# Designing a minibinder against a GPW/gp25 family protein

A tryptophan sits on a helix of the target, a GPW/gp25 family protein from Actinomycetes, with aliphatic side chains, charged residues and a strand nearby. A 63-residue minibinder was modelled against this site. All structures and changes in binding described here were computed, and none was measured.

Target sequence: MDLASGAMLLRQSVWIILVTEPGERLMRPDFGCGLRRFLSAPNTPGTRAAIARAVEDALSVWEPRITLSAVDVSPGVDPTLAVITVSYTHVRDGSAADLRIAVPVGTARTTGV

Starting binder: MKEIIKFIMEFVKKYAKGNEEIIEIGKNMLEKAAKKYPNSEDFEQEAFSIGMRVKVLAEKINQ

Here is the predicted structure of the unmutated complex.
């Protein structure tokens, strides 16, 4: 496996932390980021700041292999999306990478079907 | 290429809990993304977004 596959596995690990809601993993109930509460929130600067803080907190706890450079949460071209961009470096070799995820916001008034 | 697709589809299948419609939605979104984003880096970033969107959908459907 080349060095590119190692970087991909790290990006996958970062992504898993962000998309996992605490309580989903029975063996590790505190694992995850807690983004579910934002799915019904308006796409405001306040909401996007709260998302960024949740991302920063989760990654600092759960992914020790990275040094977080920046978390940017911006409105998407689609106004129902908040675009999270996580910029980080790999602690071992200093290599830089990023992950971008579009998260739906303000799309549901309830948690029902 | 196929590594990210496999990763996302394994994730989707976990949350679909046997609902074949959810699995098919994930496949269709990834196919559209592959046509829209021929650059592998852009496709990978979109695949991650698709995984998140399908997870949210599955949780609404499966409660």
């Amino acid at each position: 496996m080349d060095l590119a596959s190692g970087a991909m596995l790290l990006r996958q690990s970062v992504w898993i932390i962000l998309v996992t809601e605490p309580g989903e993993r029975l063996m590790r109930p505190d694992f995850g980021c807690g983004l579910r509460r934002f799915l019904s929130a308006p796409n405001t600067p306040g909401t996007r700041a709260a998302i960024a803080r949740a991302v920063e907190d989760a990654l600092s706890v759960w992914e020790p292999r990275i040094t977080l450079s920046a978390v940017d949460v911006s409105p998407g071209v689609d106004p129902t999306l908040a675009v999270i961009t996580v910029s980080y470096t790999h602690v071992r070799d200093g290599s830089a990478a990023d992950l971008r995820i579009a998260v739906p916001v303000g799309t549901a008034r309830t948690t029902g079907v | 290429m196929k590594e990210i697709i496999k990763f996302i589809m394994e994730f989707v299948k976990k949350y679909a809990k046997g609902n074949e419609e959810i699995i098919e939605i994930g496949k269709n979104m990834l196919e559209k993304a592959a046509k829209k984003y021929p650059n592998s880096e852009d496709f990978e970033q979109e695949a991650f977004s698709i995984g998140m969107r399908v997870k949210v959908l599955a949780e609404k459907i499966n409660q």

The binder met the target through helices 1 and 3. Each candidate carried one swap in the parent sequence, meaning the best binder up to that point.

## 1. E44T

Binder E44, on helix 3, lay against target M8 and formed a salt bridge with target R11. The prediction for threonine was a probable improvement, and E44T was carried forward. T44 only grazed those residues, while binder K55 gained contact with target V19. The bridge was evidently dispensable, perhaps because binder E41 also paired with R11.

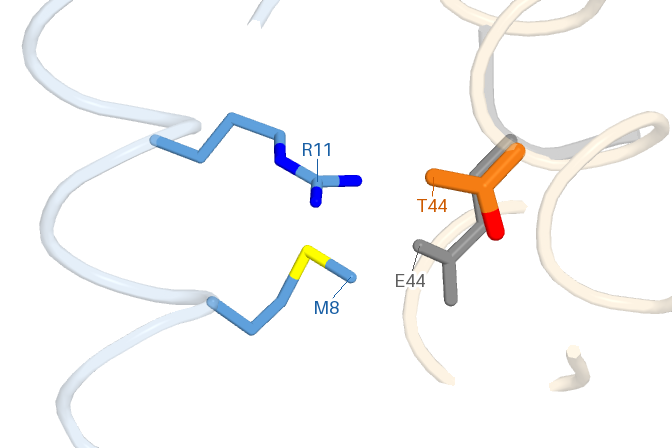
E44T beside target M8 and R11, with the old side chain gray, the new one orange and target residues blue. Each close-up shows one of several predicted models, with close polar atoms joined by dashes; some don't hold up in repeat predictions, and the text doesn't count them.

## 2. D42E

Binder D42, on helix 3, scarcely reached target R100. The D42E variant was predicted to bind about as well as the parent sequence, which was retained. The longer acid formed a salt bridge with R100, while binder K55 lost its packing against target V19. An exposed ion pair may barely repay the cost of displacing water.

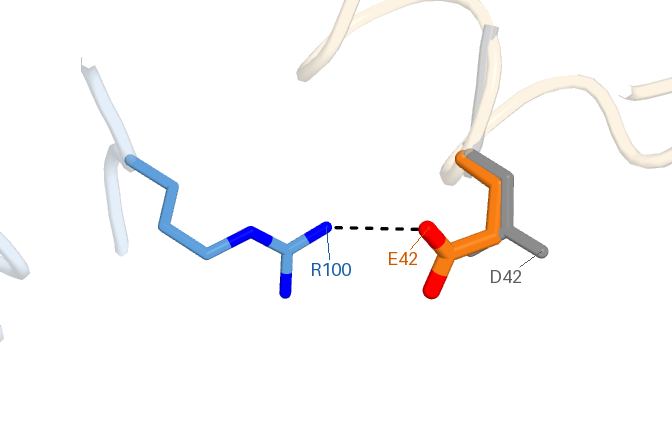
D42E beside target R100.

## 3. K55R

Binder K55, on helix 3, packed against target V19, hydrogen-bonded to its backbone and paired with target E24, close to the like-charged R36. The computed consequence of arginine was a large loss, and lysine stayed. R55 kept both polar contacts but lost the packing. The contacts hardly explain so large an effect, though the broader guanidinium group may have fitted poorly.

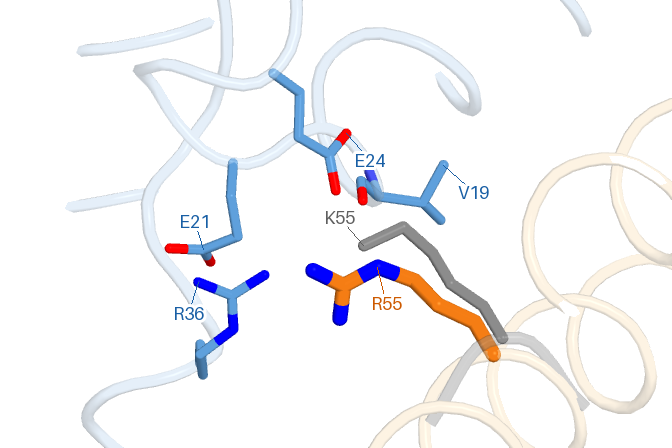
K55R among target V19, E21, E24 and R36.

## 4. E41Q

Binder E41, on helix 3, formed a salt bridge with target R11 while lying near the acidic D98. Glutamine brought a probable impairment in the model and was discarded. Q41 made no lasting contact, and binder M52 lost touch with target I101. Attraction to R11 apparently outweighed repulsion from D98.

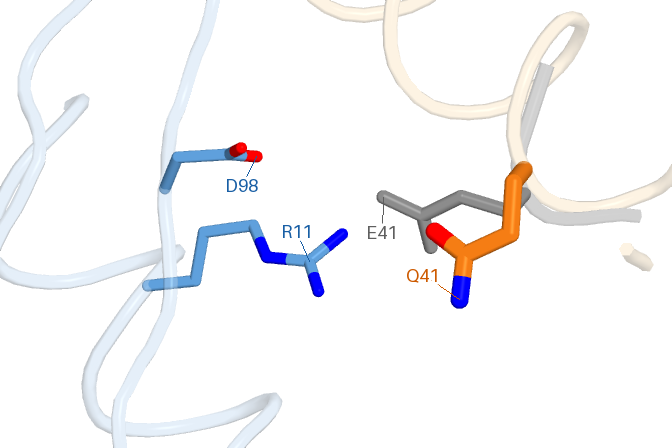
E41Q beside target R11 and D98.

## 5. D42N

The next swap removed the charge from binder D42, at the fringe of target R100. The variant was expected to bind much like the parent sequence and was not adopted. Asparagine also just brushed R100. Together with D42E, this suggested that the position contributed little.

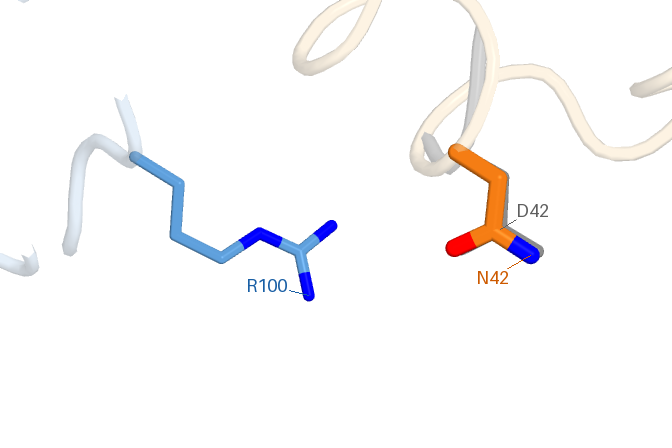
D42N beside target R100.

## 6. S49A

Binder S49, on helix 3, rested against target A102 and hydrogen-bonded to its backbone. Alanine caused a large predicted loss in complex formation and was rejected. A49 had no stable contact, and binder M52 lost its packing with target I101. The serine hydroxyl probably anchored the helix to the target strand, something a methyl group could not do.

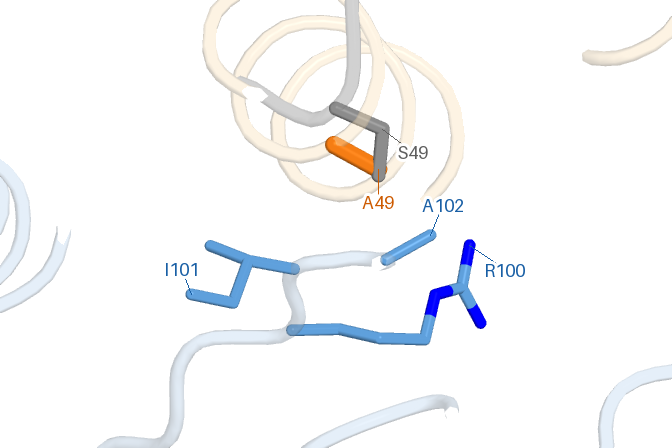
S49A alongside target R100, I101 and A102.

## 7. V56I

Binder V56, on helix 3, touched target L39 and P104. Isoleucine gave a predicted improvement, and V56I joined E44T in the parent sequence. I56 kept both partners, and binder M52 gained contacts with target L35 and V103, although binder K55 no longer packed against target V19. The extra carbon plausibly filled this hydrophobic patch more snugly.

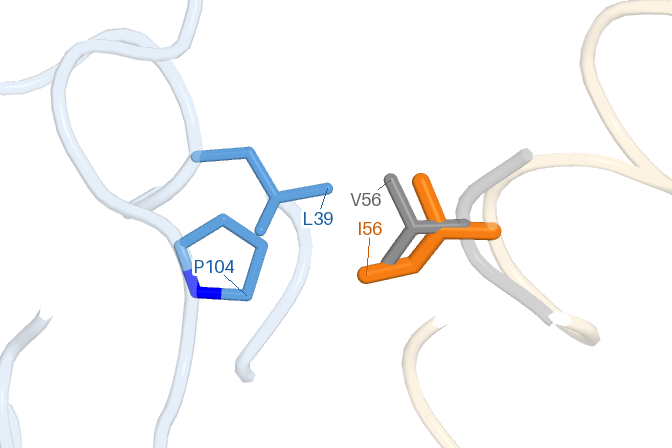
V56I against target L39 and P104.

## 8. F7M

Binder F7, on helix 1, lay across target Q12, W15 and I16. The F7M variant was predicted to bind less avidly than the parent sequence, so phenylalanine remained. Methionine reached Q12 and W15 but not I16. A flexible chain may have covered this helical surface less effectively than a flat, rigid ring.

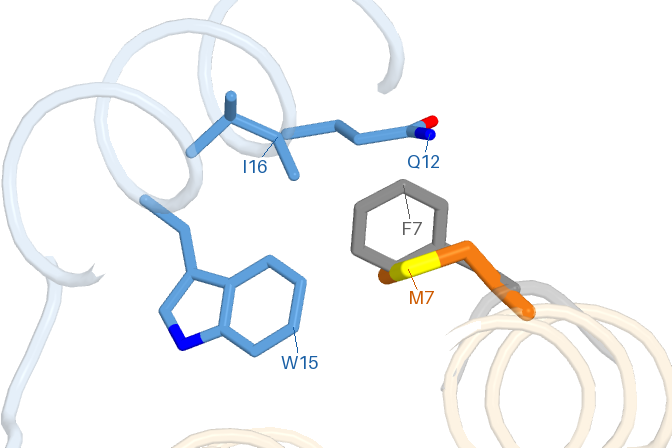
F7M against target Q12, W15 and I16.

## 9. K55N

Binder K55 now held the backbone of target V19 and the carboxylate of target E24. With asparagine, the modelled result was a large loss, and the swap was dropped. N55 touched V19 and hydrogen-bonded to target R36 but made neither original bond. Binder M52 also lost target L35 and I101. The short, neutral amide seemed unable to replace lysine's reach and charge.

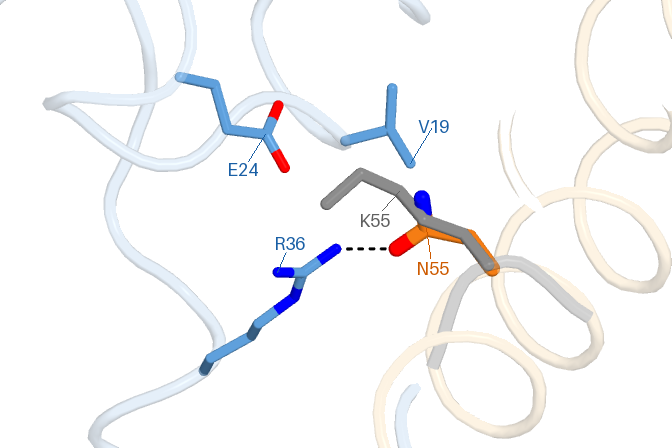
K55N among target V19, E24 and R36.

## 10. M52Y

Binder M52, on helix 3, nestled among target V19, L35, I101 and V103. Tyrosine was computed to be an improvement, and M52Y entered the parent sequence. Y52 kept V19, I101 and V103 and exchanged L35 for P104, while binder Y15 lost its packing against target E24. The broad ring probably filled the space between target helix and strand better than methionine had.

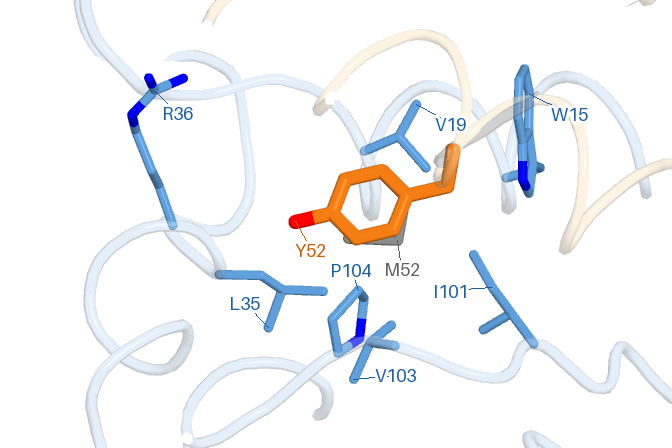
M52Y among target W15, V19, L35, R36, I101, V103 and P104.

## 11. Q45E

Binder Q45, on helix 3, hydrogen-bonded to target D98 and to the backbones of D98 and R100, and packed against L99 and R100. The Q45E variant was predicted to bind about as avidly as the parent sequence, which stood. Glutamate gave up the hydrogen bonds and placed its charge near D98, but formed a salt bridge with R100. These effects may have cancelled.

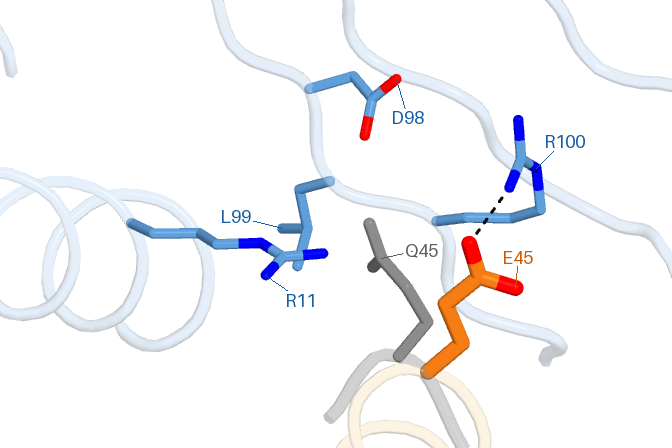
Q45E beside target R11, D98, L99 and R100.

## 12. T44I

Binder T44 by now rested against target M8. Isoleucine made no appreciable difference to computed binding, so threonine was kept. I44 also contacted M8, and binder D42 gained a salt bridge with target R100. Both β-branched residues apparently suited this spot, with no reward for extra hydrophobicity.

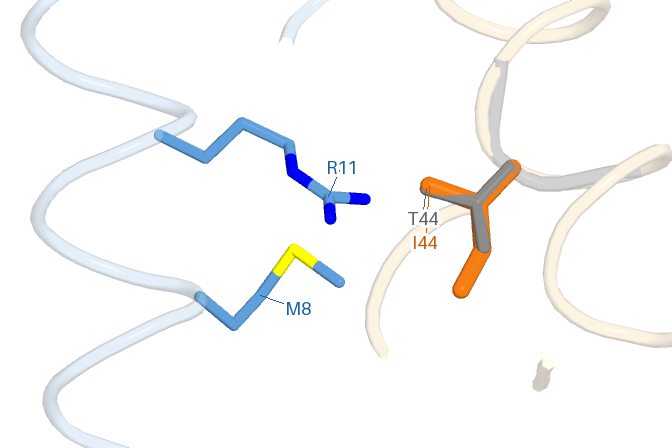
T44I beside target M8 and R11.

## 13. K55L

Leucine next replaced binder K55, the partner of target E24 and the V19 backbone. This was a predicted impairment and was not carried forward. L55 packed against target W15 and V19, while binder Y15 and Y52 gained packing with target E24 and R36, respectively. The added packing seemed to compensate only partly for the two lost polar bonds.

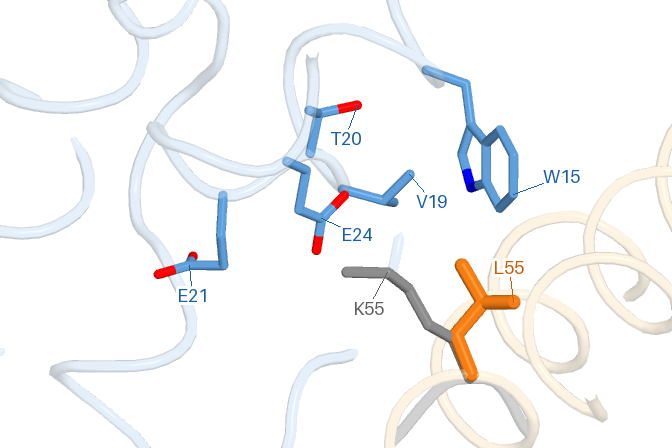
K55L among target W15, V19, T20, E21 and E24.

## 14. F7Y

This swap added a hydroxyl to binder F7, which covered target Q12, W15 and I16. The variant was expected to bind about as well as the parent sequence and did not replace it. Y7 kept Q12 and W15 but lost I16, just as methionine had. The aromatic ring therefore seemed to matter more than the I16 contact.

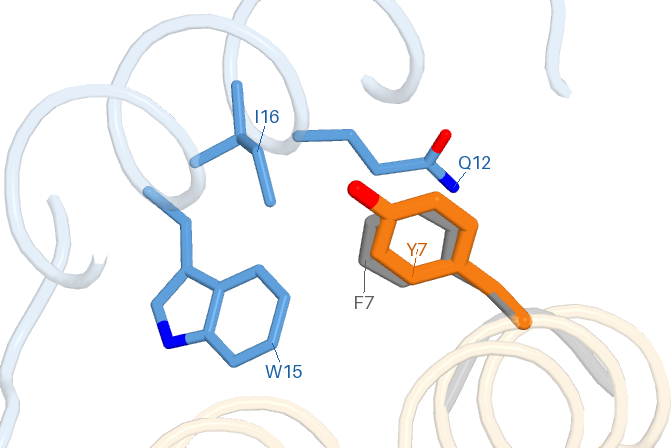
F7Y against target Q12, W15 and I16.

## 15. F48Y

Binder F48, on helix 3, sat among target R11, Q12, W15 and L99, and its backbone hydrogen-bonded to W15. Tyrosine left predicted complex formation essentially unchanged, and phenylalanine stayed. Y48 preserved all these contacts except Q12, while binder E3 gained contact with target M8. The site appeared to tolerate a hydroxyl without benefiting from it.

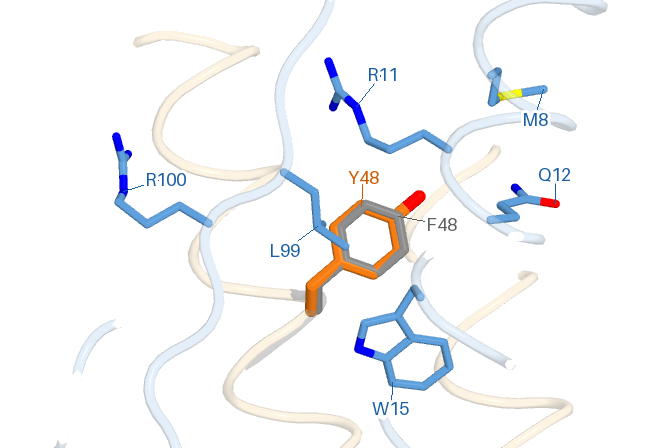
F48Y among target M8, R11, Q12, W15, L99 and R100.

## 16. F48N

Asparagine then replaced the ring of binder F48, which spanned target R11, Q12, W15 and L99. The modelled result was a severe impairment, and the candidate was set aside. N48 kept the backbone hydrogen bond and touched W15 and L99, but lost R11 and Q12. A small polar group presumably left unfilled a space that either aromatic residue could occupy.

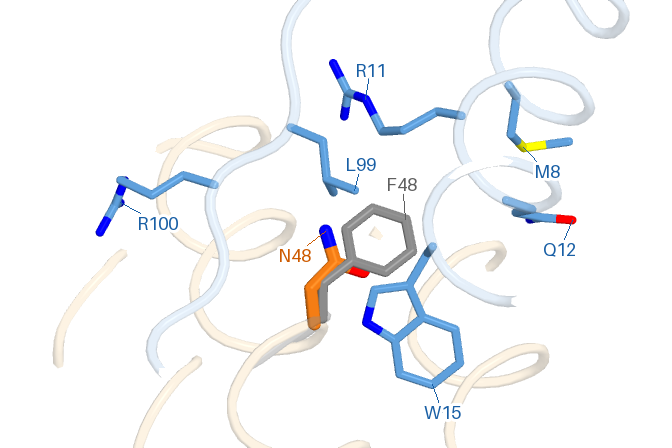
F48N among target M8, R11, Q12, W15, L99 and R100.

## 17. Q45P

Proline replaced binder Q45, with its hydrogen bonds and packing along target D98, L99 and R100. The variant was expected to bind about as well as the parent sequence, which was retained. P45 touched only R100. Binder S49 gained packing against target A102, while binder E41 lost both its bridge to target R11 and its proximity to D98. The contacts do not readily explain this tolerance, particularly for a residue that often disrupts helices.

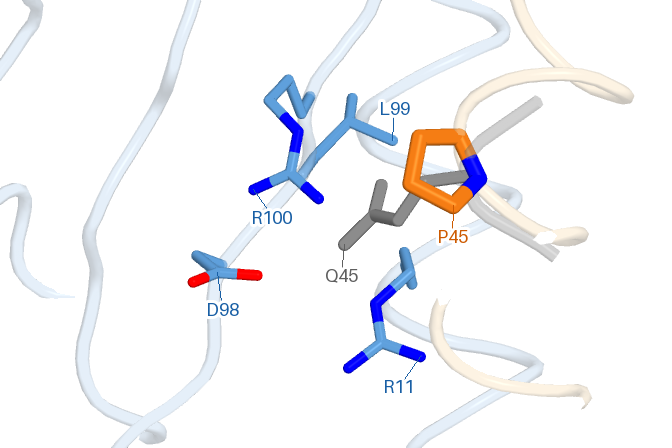
Q45P beside target R11, D98, L99 and R100.

## The resulting binder

The best design carried E44T/M52Y/V56I. It was predicted to bind far better than the starting binder, and its interface was modelled with confidence.

Final binder: MKEIIKFIMEFVKKYAKGNEEIIEIGKNMLEKAAKKYPNSEDFTQEAFSIGYRVKILAEKINQ

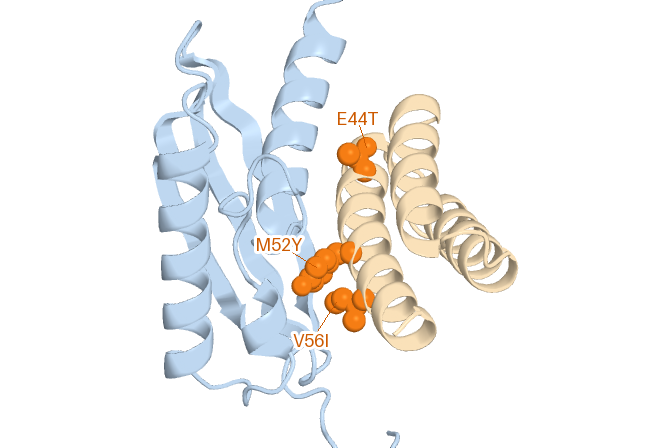
The final complex, with the target pale blue, the binder pale orange and the side chains that differ from the start shown as orange spheres.

## What the target wants from a binder

The predictions favored hydrophobic coverage of two neighboring patches. Around target W15, binder positions 7 and 48 needed aromatic rings, with phenylalanine and tyrosine serving about equally. Binder I8 and F11 also packed there but were never varied. Toward target L39, V103 and P104, tyrosine at binder position 52 and isoleucine at 56 were preferred. Beside target M8, threonine or isoleucine suited binder position 44.

Two polar anchors appeared important: binder S49 for the backbone of target A102, and binder K55 for target E24 and the V19 backbone. Glutamate was favored over glutamine at binder position 41, although Q45P lost that residue's salt bridge without evident cost. Binder positions 42 and 45 tolerated the swaps tried, and new salt bridges to target R100 brought no net predicted gain.

The modelling argued against losing either aromatic ring, removing the hydroxyl of binder S49, neutralizing binder E41, or replacing binder K55, even with arginine.